# Substitutions in a minibinder against pneumococcal acyl carrier protein

The target was acyl carrier protein from Streptococcus pneumoniae serotype 4: MAVFEKVQEIIVEELGKDASEVTLESTFDDLDADSLDLFQVISEIEDAFDIQIEAENDLKTVGDLVAYVEEQAK

The starting design was an 84-residue minibinder: SNLERREAREAQRIVEKLERKIDAAIEKVKGVPEVAREAKAYKRRIFAILERKRGKLSPERAEIDAKEFLRALREKIAELLAQQ

The two are predicted to dock like this:
């Protein structure tokens, strides 16, 4: 499964959004995610990809998160 | 194994220390009941997340998460106070 598709699946499940709402251009503000929501999404992604994500990074969009995960998973 | 059990207990002690720090922060705003109530709700969300991670946290990861959660709680309290 491609990184975006897995990240989208996690966001849909954790935030209760439709998959259509979750695009690479979506901001976490657009998705109504507060810092704890984002922490929970990041934690699920870390488990799914067996990586560590530093929460200090400026991750404004889903695309930012996907790019970060792709780089760490190499 | 004995190592896994020791690490689980150490991680749990870190989580318990976090709870005491969070409770101390909430105590400082007890005179503003609306802020205290919302901060307590935020605390419950934090510990719901930690409960889902129970048994999965190394002591090193627990310390990282605890620092981030304490920071997030303090920022939430500051936000709530600014709204008063």
């Amino acid at each position: 499964m491609a990184v975006f598709e897995k990240v989208q699946e996690i966001i849909v499940e954790e935030l209760g959004k439709d998959a259509s709402e979750v695009t690479l251009e979506s901001t976490f503000d657009d998705l109504d995610a507060d810092s704890l929501d984002l922490f929970q999404v990041i934690s699920e992604i870390e488990d799914a990809f067996d990586i560590q994500i530093e929460a200090e990074n400026d991750l404004k969009t889903v695309g930012d998160l996907v790019a970060y995960v792709e780089e760490q998973a190499k | 194994s004995n190592l896994e059990r020791r690490e689980a207990r150490e991680a749990q002690r870190i989580v318990e220390k976090l709870e005491r720090k969070i409770d101390a922060a909430i105590e400082k705003v007890k005179g503003v009941p609306e802020v205290a109530r919302e901060a307590k709700a935020y605390k419950r969300r934090i510990f719901a997340i930690l409960e889902r991670k129970r048994g999965k946290l190394s002591p090193e990861r627990a310390e990282i998460d605890a620092k981030e959660f304490l920071r997030a709680l303090r920022e939430k309290i500051a936000e709530l106070l600014a709204q008063q």

The site centered on the target's Leu36 and Phe39, a hydrophobic patch on a helix with acidic surroundings. The binder covered it with Tyr42, Arg45, Ile46 and Ile49 from its second helix, and Asp65 and Phe69 from its third. Around the patch, binder Arg45 formed salt bridges with target Asp34 and Asp37, binder Arg52 with target Glu14 and Glu44, and binder Arg61 with target Glu46.

Nothing here was measured: the structures and the effects on binding were computed, and are best read as plausible estimates. Each variant was made from the working design, meaning the best one so far, and compared with it.

1. Arginine 71, in the binder's third helix, had no steady contact with the target and was changed to lysine. Predicted binding was essentially unchanged. Lysine made no lasting contact either, so exchanging one positive side chain for another probably mattered little. The starting sequence remained the working design.

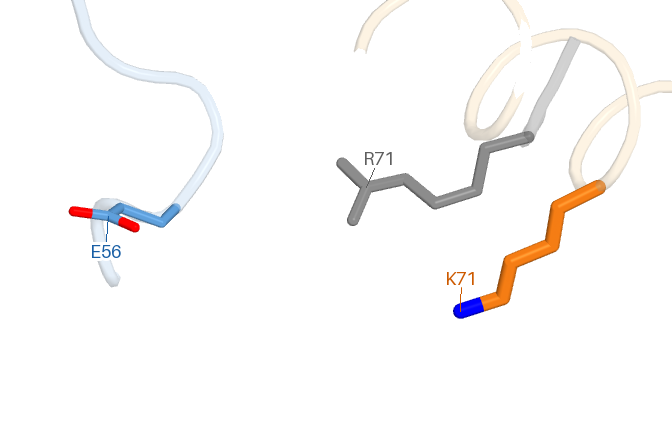
Arginine 71 to lysine near target Glu56, with the old side chain in gray, the new one in orange and the target's residues in blue. In every panel, a dashed line is a polar contact in that particular model; a bond that most other predictions lack is treated as absent in the text.

2. Phenylalanine 69, which lay against target Leu36 and Phe39, was changed to leucine. Computed binding went up sharply, and this became the working design. Leucine touched only Phe39, but binder Tyr42 gained a hydrogen bond to target Asp34 and binder Ile49 reached target Gln40, while the salt bridges to target Asp34 and Glu14 were lost. A smaller hydrophobic side chain may have let the helices settle better over the patch.

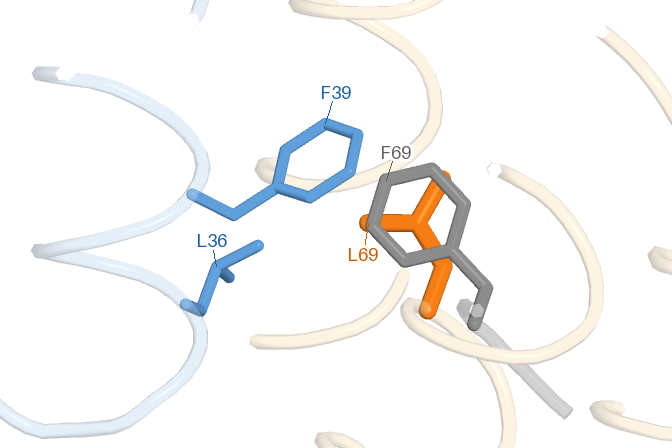
Phenylalanine 69 to leucine, with target Leu36 and Phe39.

3. Isoleucine 49, in contact with target Leu36, Phe39 and Gln40, was changed to phenylalanine. The result was a large predicted loss, and isoleucine stayed. The ring exchanged Leu36 for target Ser43. Some polar contacts formed elsewhere, but binder Tyr42 let go of target Asp34, and binder Lys53 left target Phe39. In this version of the binder, the extra bulk may have disturbed the neighboring fit.

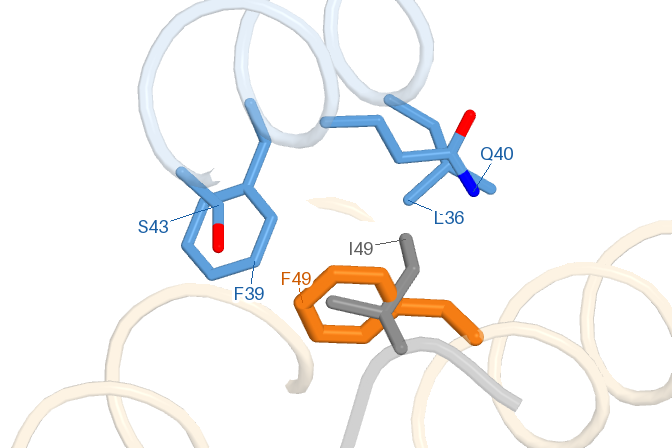
Isoleucine 49 to phenylalanine, with target Leu36, Phe39, Gln40 and Ser43.

4. Arginine 45, which rested on target Leu36 and paired with target Asp37, was changed to threonine. Predicted binding was greatly reduced, so the variant was dropped. Threonine still touched Leu36 but could not form the salt bridge, suggesting that this acidic edge calls for both reach and positive charge.

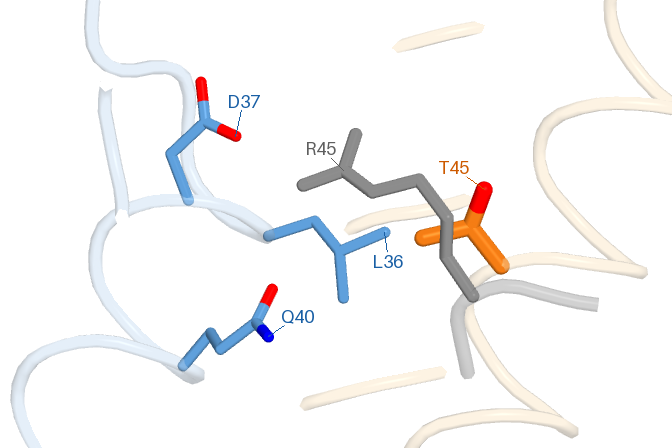
Arginine 45 to threonine, with target Leu36, Asp37 and Gln40.

5. Glutamate 68, lying against target Phe39, was changed to asparagine. The substitution was predicted to be tolerated, but was not carried forward. Asparagine had no steady partner on the target, so the original contact probably contributed little.

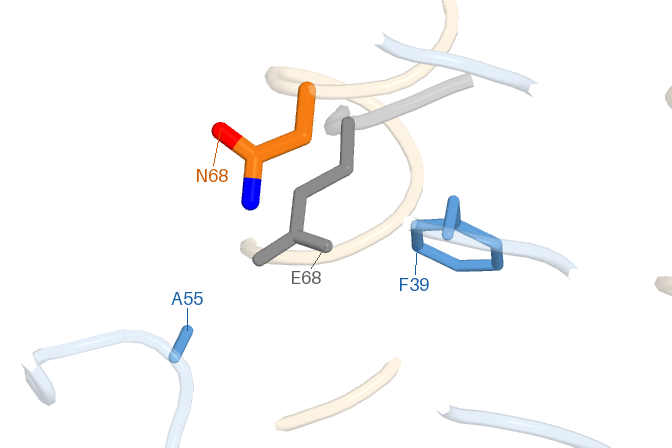
Glutamate 68 to asparagine, with target Phe39 and Ala55.

6. Alanine 72, a third-helix residue touching target Ser35 and Leu36, was changed to glycine. Computed binding went down steeply, and alanine was retained. Glycine lost both contacts, and hydrogen bonds from binder Tyr42 and Glu75 disappeared, although salt bridges formed elsewhere. Removing the methyl group probably left a gap, and glycine may also have loosened the helix.

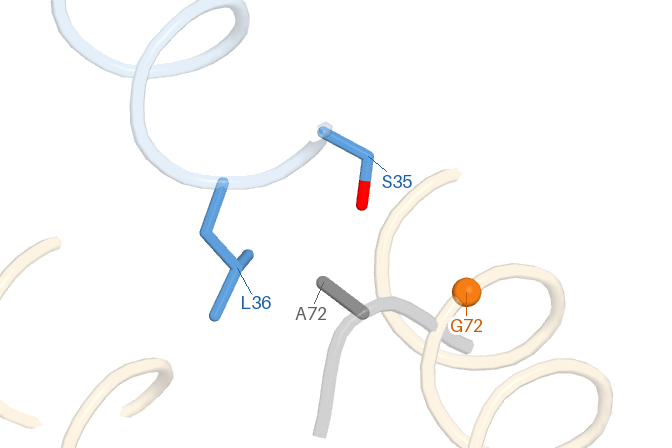
Alanine 72 to glycine, with target Ser35 and Leu36.

7. Tyrosine 42, which hydrogen-bonded to target Asp34 and leaned on target Leu36, was changed to phenylalanine. This was predicted to be very damaging and was set aside. The ring stayed on Leu36 but lost Asp34, and binder Glu75 lost its hydrogen bond to target Ser35. The hydroxyl, the only difference between these side chains, seems to have helped anchor this arrangement of the interface.

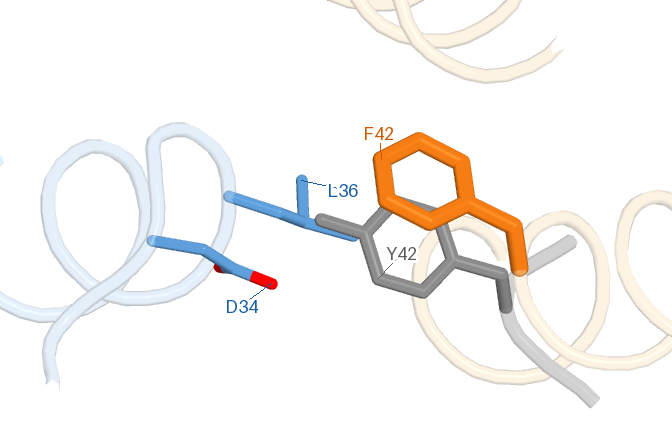
Tyrosine 42 to phenylalanine, with target Asp34 and Leu36.

8. Alanine 8, in the first helix and out of contact with the target, was changed to glutamate. Computed binding held about level, and the working design stayed as it was. The new charge was presumably too far from the acidic site to matter.

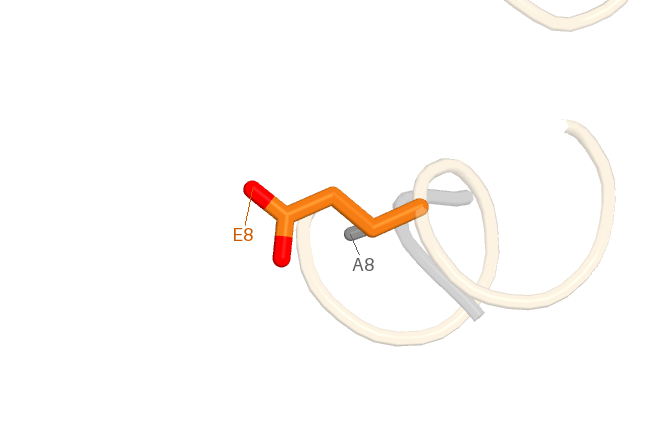
Alanine 8 to glutamate, with no target residue close enough to be drawn.

9. Alanine 72, still against target Ser35 and Leu36, was changed to leucine. Predicted binding improved, and the substitution joined Leu69 in the working design. Leucine kept both contacts and extended to target Phe39, probably covering the patch more fully. The salt bridges to target Asp34 and Glu14 returned, while binder Tyr42 lost its hydrogen bond to Asp34, so that bond was apparently not needed in every arrangement.

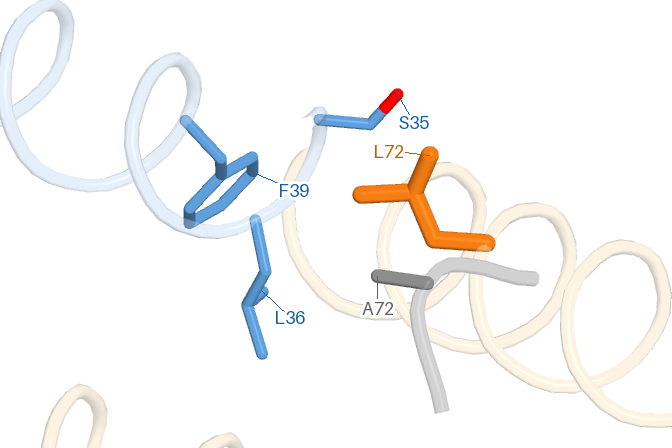
Alanine 72 to leucine, with target Ser35, Leu36 and Phe39.

10. Isoleucine 64, in the third helix with no consistent target contact, was changed to arginine. This brought a predicted gain and was carried forward. Arginine formed a salt bridge with target Glu46, likely because its long, positive side chain could reach an acidic group that isoleucine could not use.

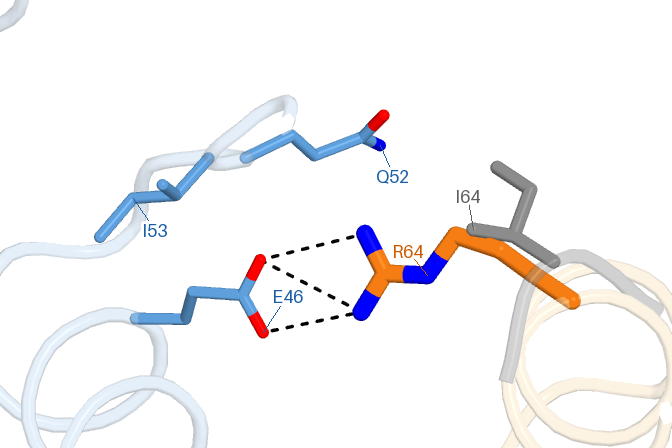
Isoleucine 64 to arginine, with target Glu46, Gln52 and Ile53.

11. Tyrosine 42, by now touching only target Leu36, was changed to threonine. Computed binding went down, and tyrosine was kept. Threonine only grazed Leu36, and binder Ile49 and Leu72 lost contact with that residue too. Even without a hydrogen bond, the large ring appears to have supported the packing around it.

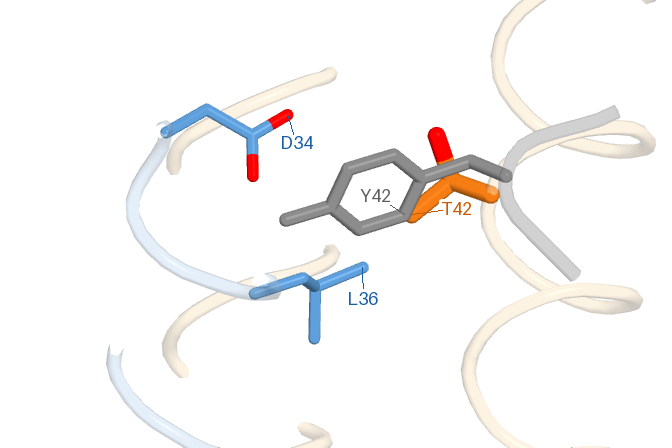
Tyrosine 42 to threonine, with target Asp34 and Leu36.

12. Glutamate 68, still beside target Phe39, was changed to isoleucine. There was no clear predicted gain or loss, so glutamate remained. Isoleucine also touched Phe39, but binder Leu72 no longer did, so one hydrophobic contact may simply have replaced another.

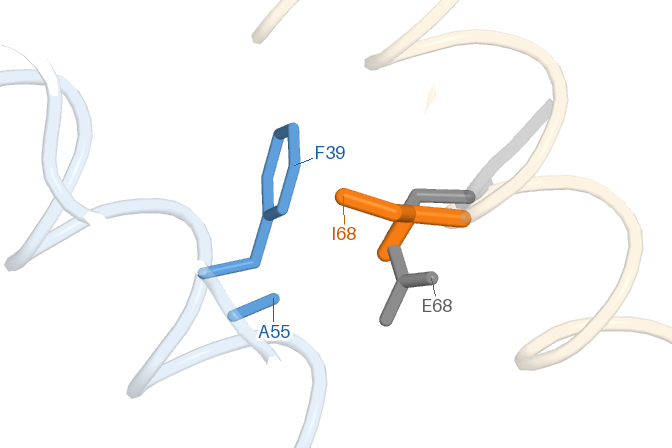
Glutamate 68 to isoleucine, with target Phe39 and Ala55.

13. Leucine 72, which spanned target Ser35, Leu36 and Phe39, was changed to lysine. Predicted binding was about the same, and leucine stayed. Lysine kept the Phe39 contact, hydrogen-bonded to Ser35 and formed a salt bridge with target Glu56. These polar contacts may have offset both the loss of Leu36 and a close approach of binder Glu68 to the similarly charged Glu56.

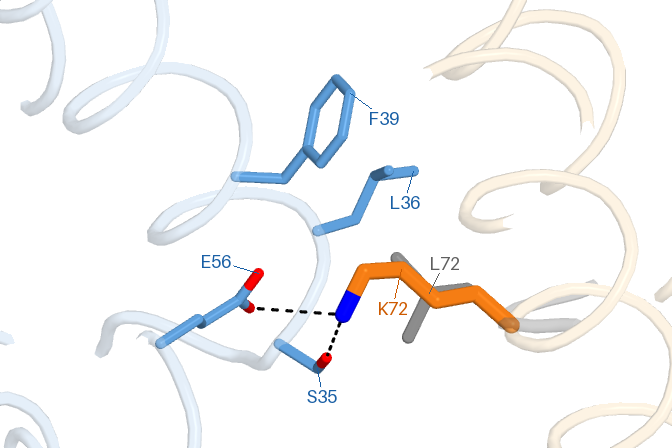
Leucine 72 to lysine, with target Ser35, Leu36, Phe39 and Glu56.

14. Isoleucine 46, seated against target Leu36, was changed to phenylalanine. A large predicted loss followed, and the variant was discarded. The ring still touched Leu36, but binder Leu72 lost its own contact there. The space may have been too tight for an aromatic side chain.

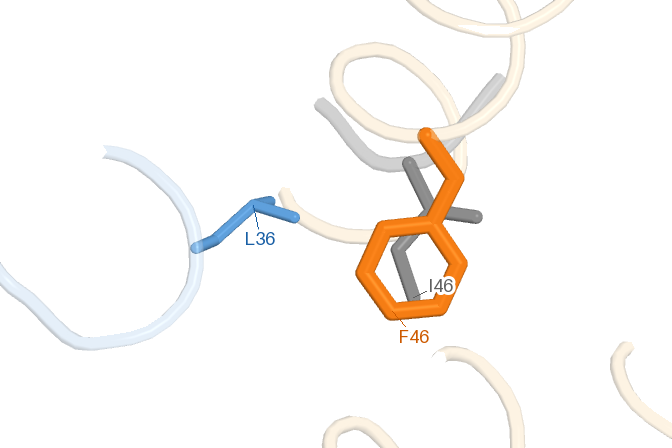
Isoleucine 46 to phenylalanine, with target Leu36.

15. Arginine 64, paired with target Glu46, was changed to proline. Predicted binding was reduced, and arginine was retained. Proline made no steady contact with the target. The missing salt bridge is a likely cause, and proline's tendency to distort helices may have added to it.

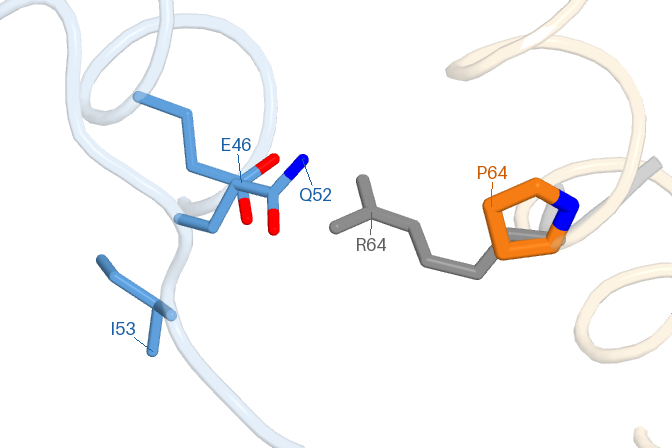
Arginine 64 to proline, with target Glu46, Gln52 and Ile53.

16. Isoleucine 49, touching target Leu36, Phe39 and Gln40, was again changed to phenylalanine, now in a binder carrying Leu72 and Arg64. The substitution was predicted to be advantageous and was adopted. As in variant 3, the ring met target Phe39, Gln40 and Ser43. This time binder Lys53 formed salt bridges with target Glu44 and Asp47, and binder Arg61 hydrogen-bonded to the backbone of target Ser43, while binder Arg52 released Glu44. Since the ring's partners were the same, the reversal probably arose from its surroundings, though neither Leu72 nor Arg64 can be credited alone.

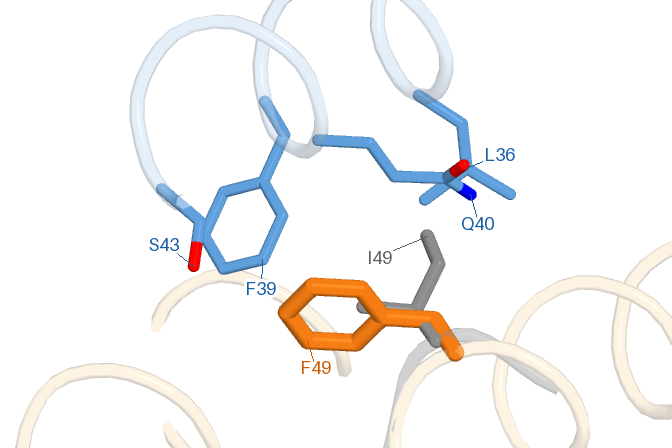
Isoleucine 49 to phenylalanine, with target Leu36, Phe39, Gln40 and Ser43.

The best design was variant 16, which combined phenylalanine 69 to leucine, alanine 72 to leucine, isoleucine 64 to arginine and isoleucine 49 to phenylalanine. Its predicted binding was far better than that of the starting design, and its interface was modelled with confidence.

Its sequence was: SNLERREAREAQRIVEKLERKIDAAIEKVKGVPEVAREAKAYKRRIFAFLERKRGKLSPERAERDAKELLRLLREKIAELLAQQ

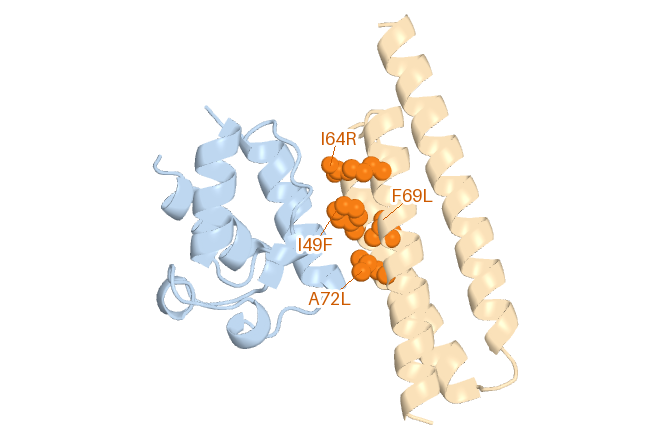
The final complex, with the target in pale blue, the binder in pale orange and the side chains that differ from the start as orange spheres.

The predictions favored a closely fitted hydrophobic cover for target Leu36 and Phe39. On the binder, that meant tyrosine at 42, isoleucine at 46 and leucine at 69, with phenylalanine much poorer at all three. Position 72 did best with a side chain long enough to reach target Phe39, either leucine or lysine. Phenylalanine at 49 helped only in the later working design, so a bulky substitution can be worth retesting after other positions change.

Around the patch, the predictions favored long, positive side chains facing the target's acidic residues, most directly arginine at binder positions 45 and 64. Binder Arg52, Lys53 and Arg61 also formed salt bridges, but were never varied. Positions 8, 68 and 71 were indifferent to the substitutions tried. The changes to avoid, by these predictions, were shortening the side chains at 42 or 45, crowding the center with rings at 46 or 69, and placing glycine at 72 or proline at 64 in the third helix.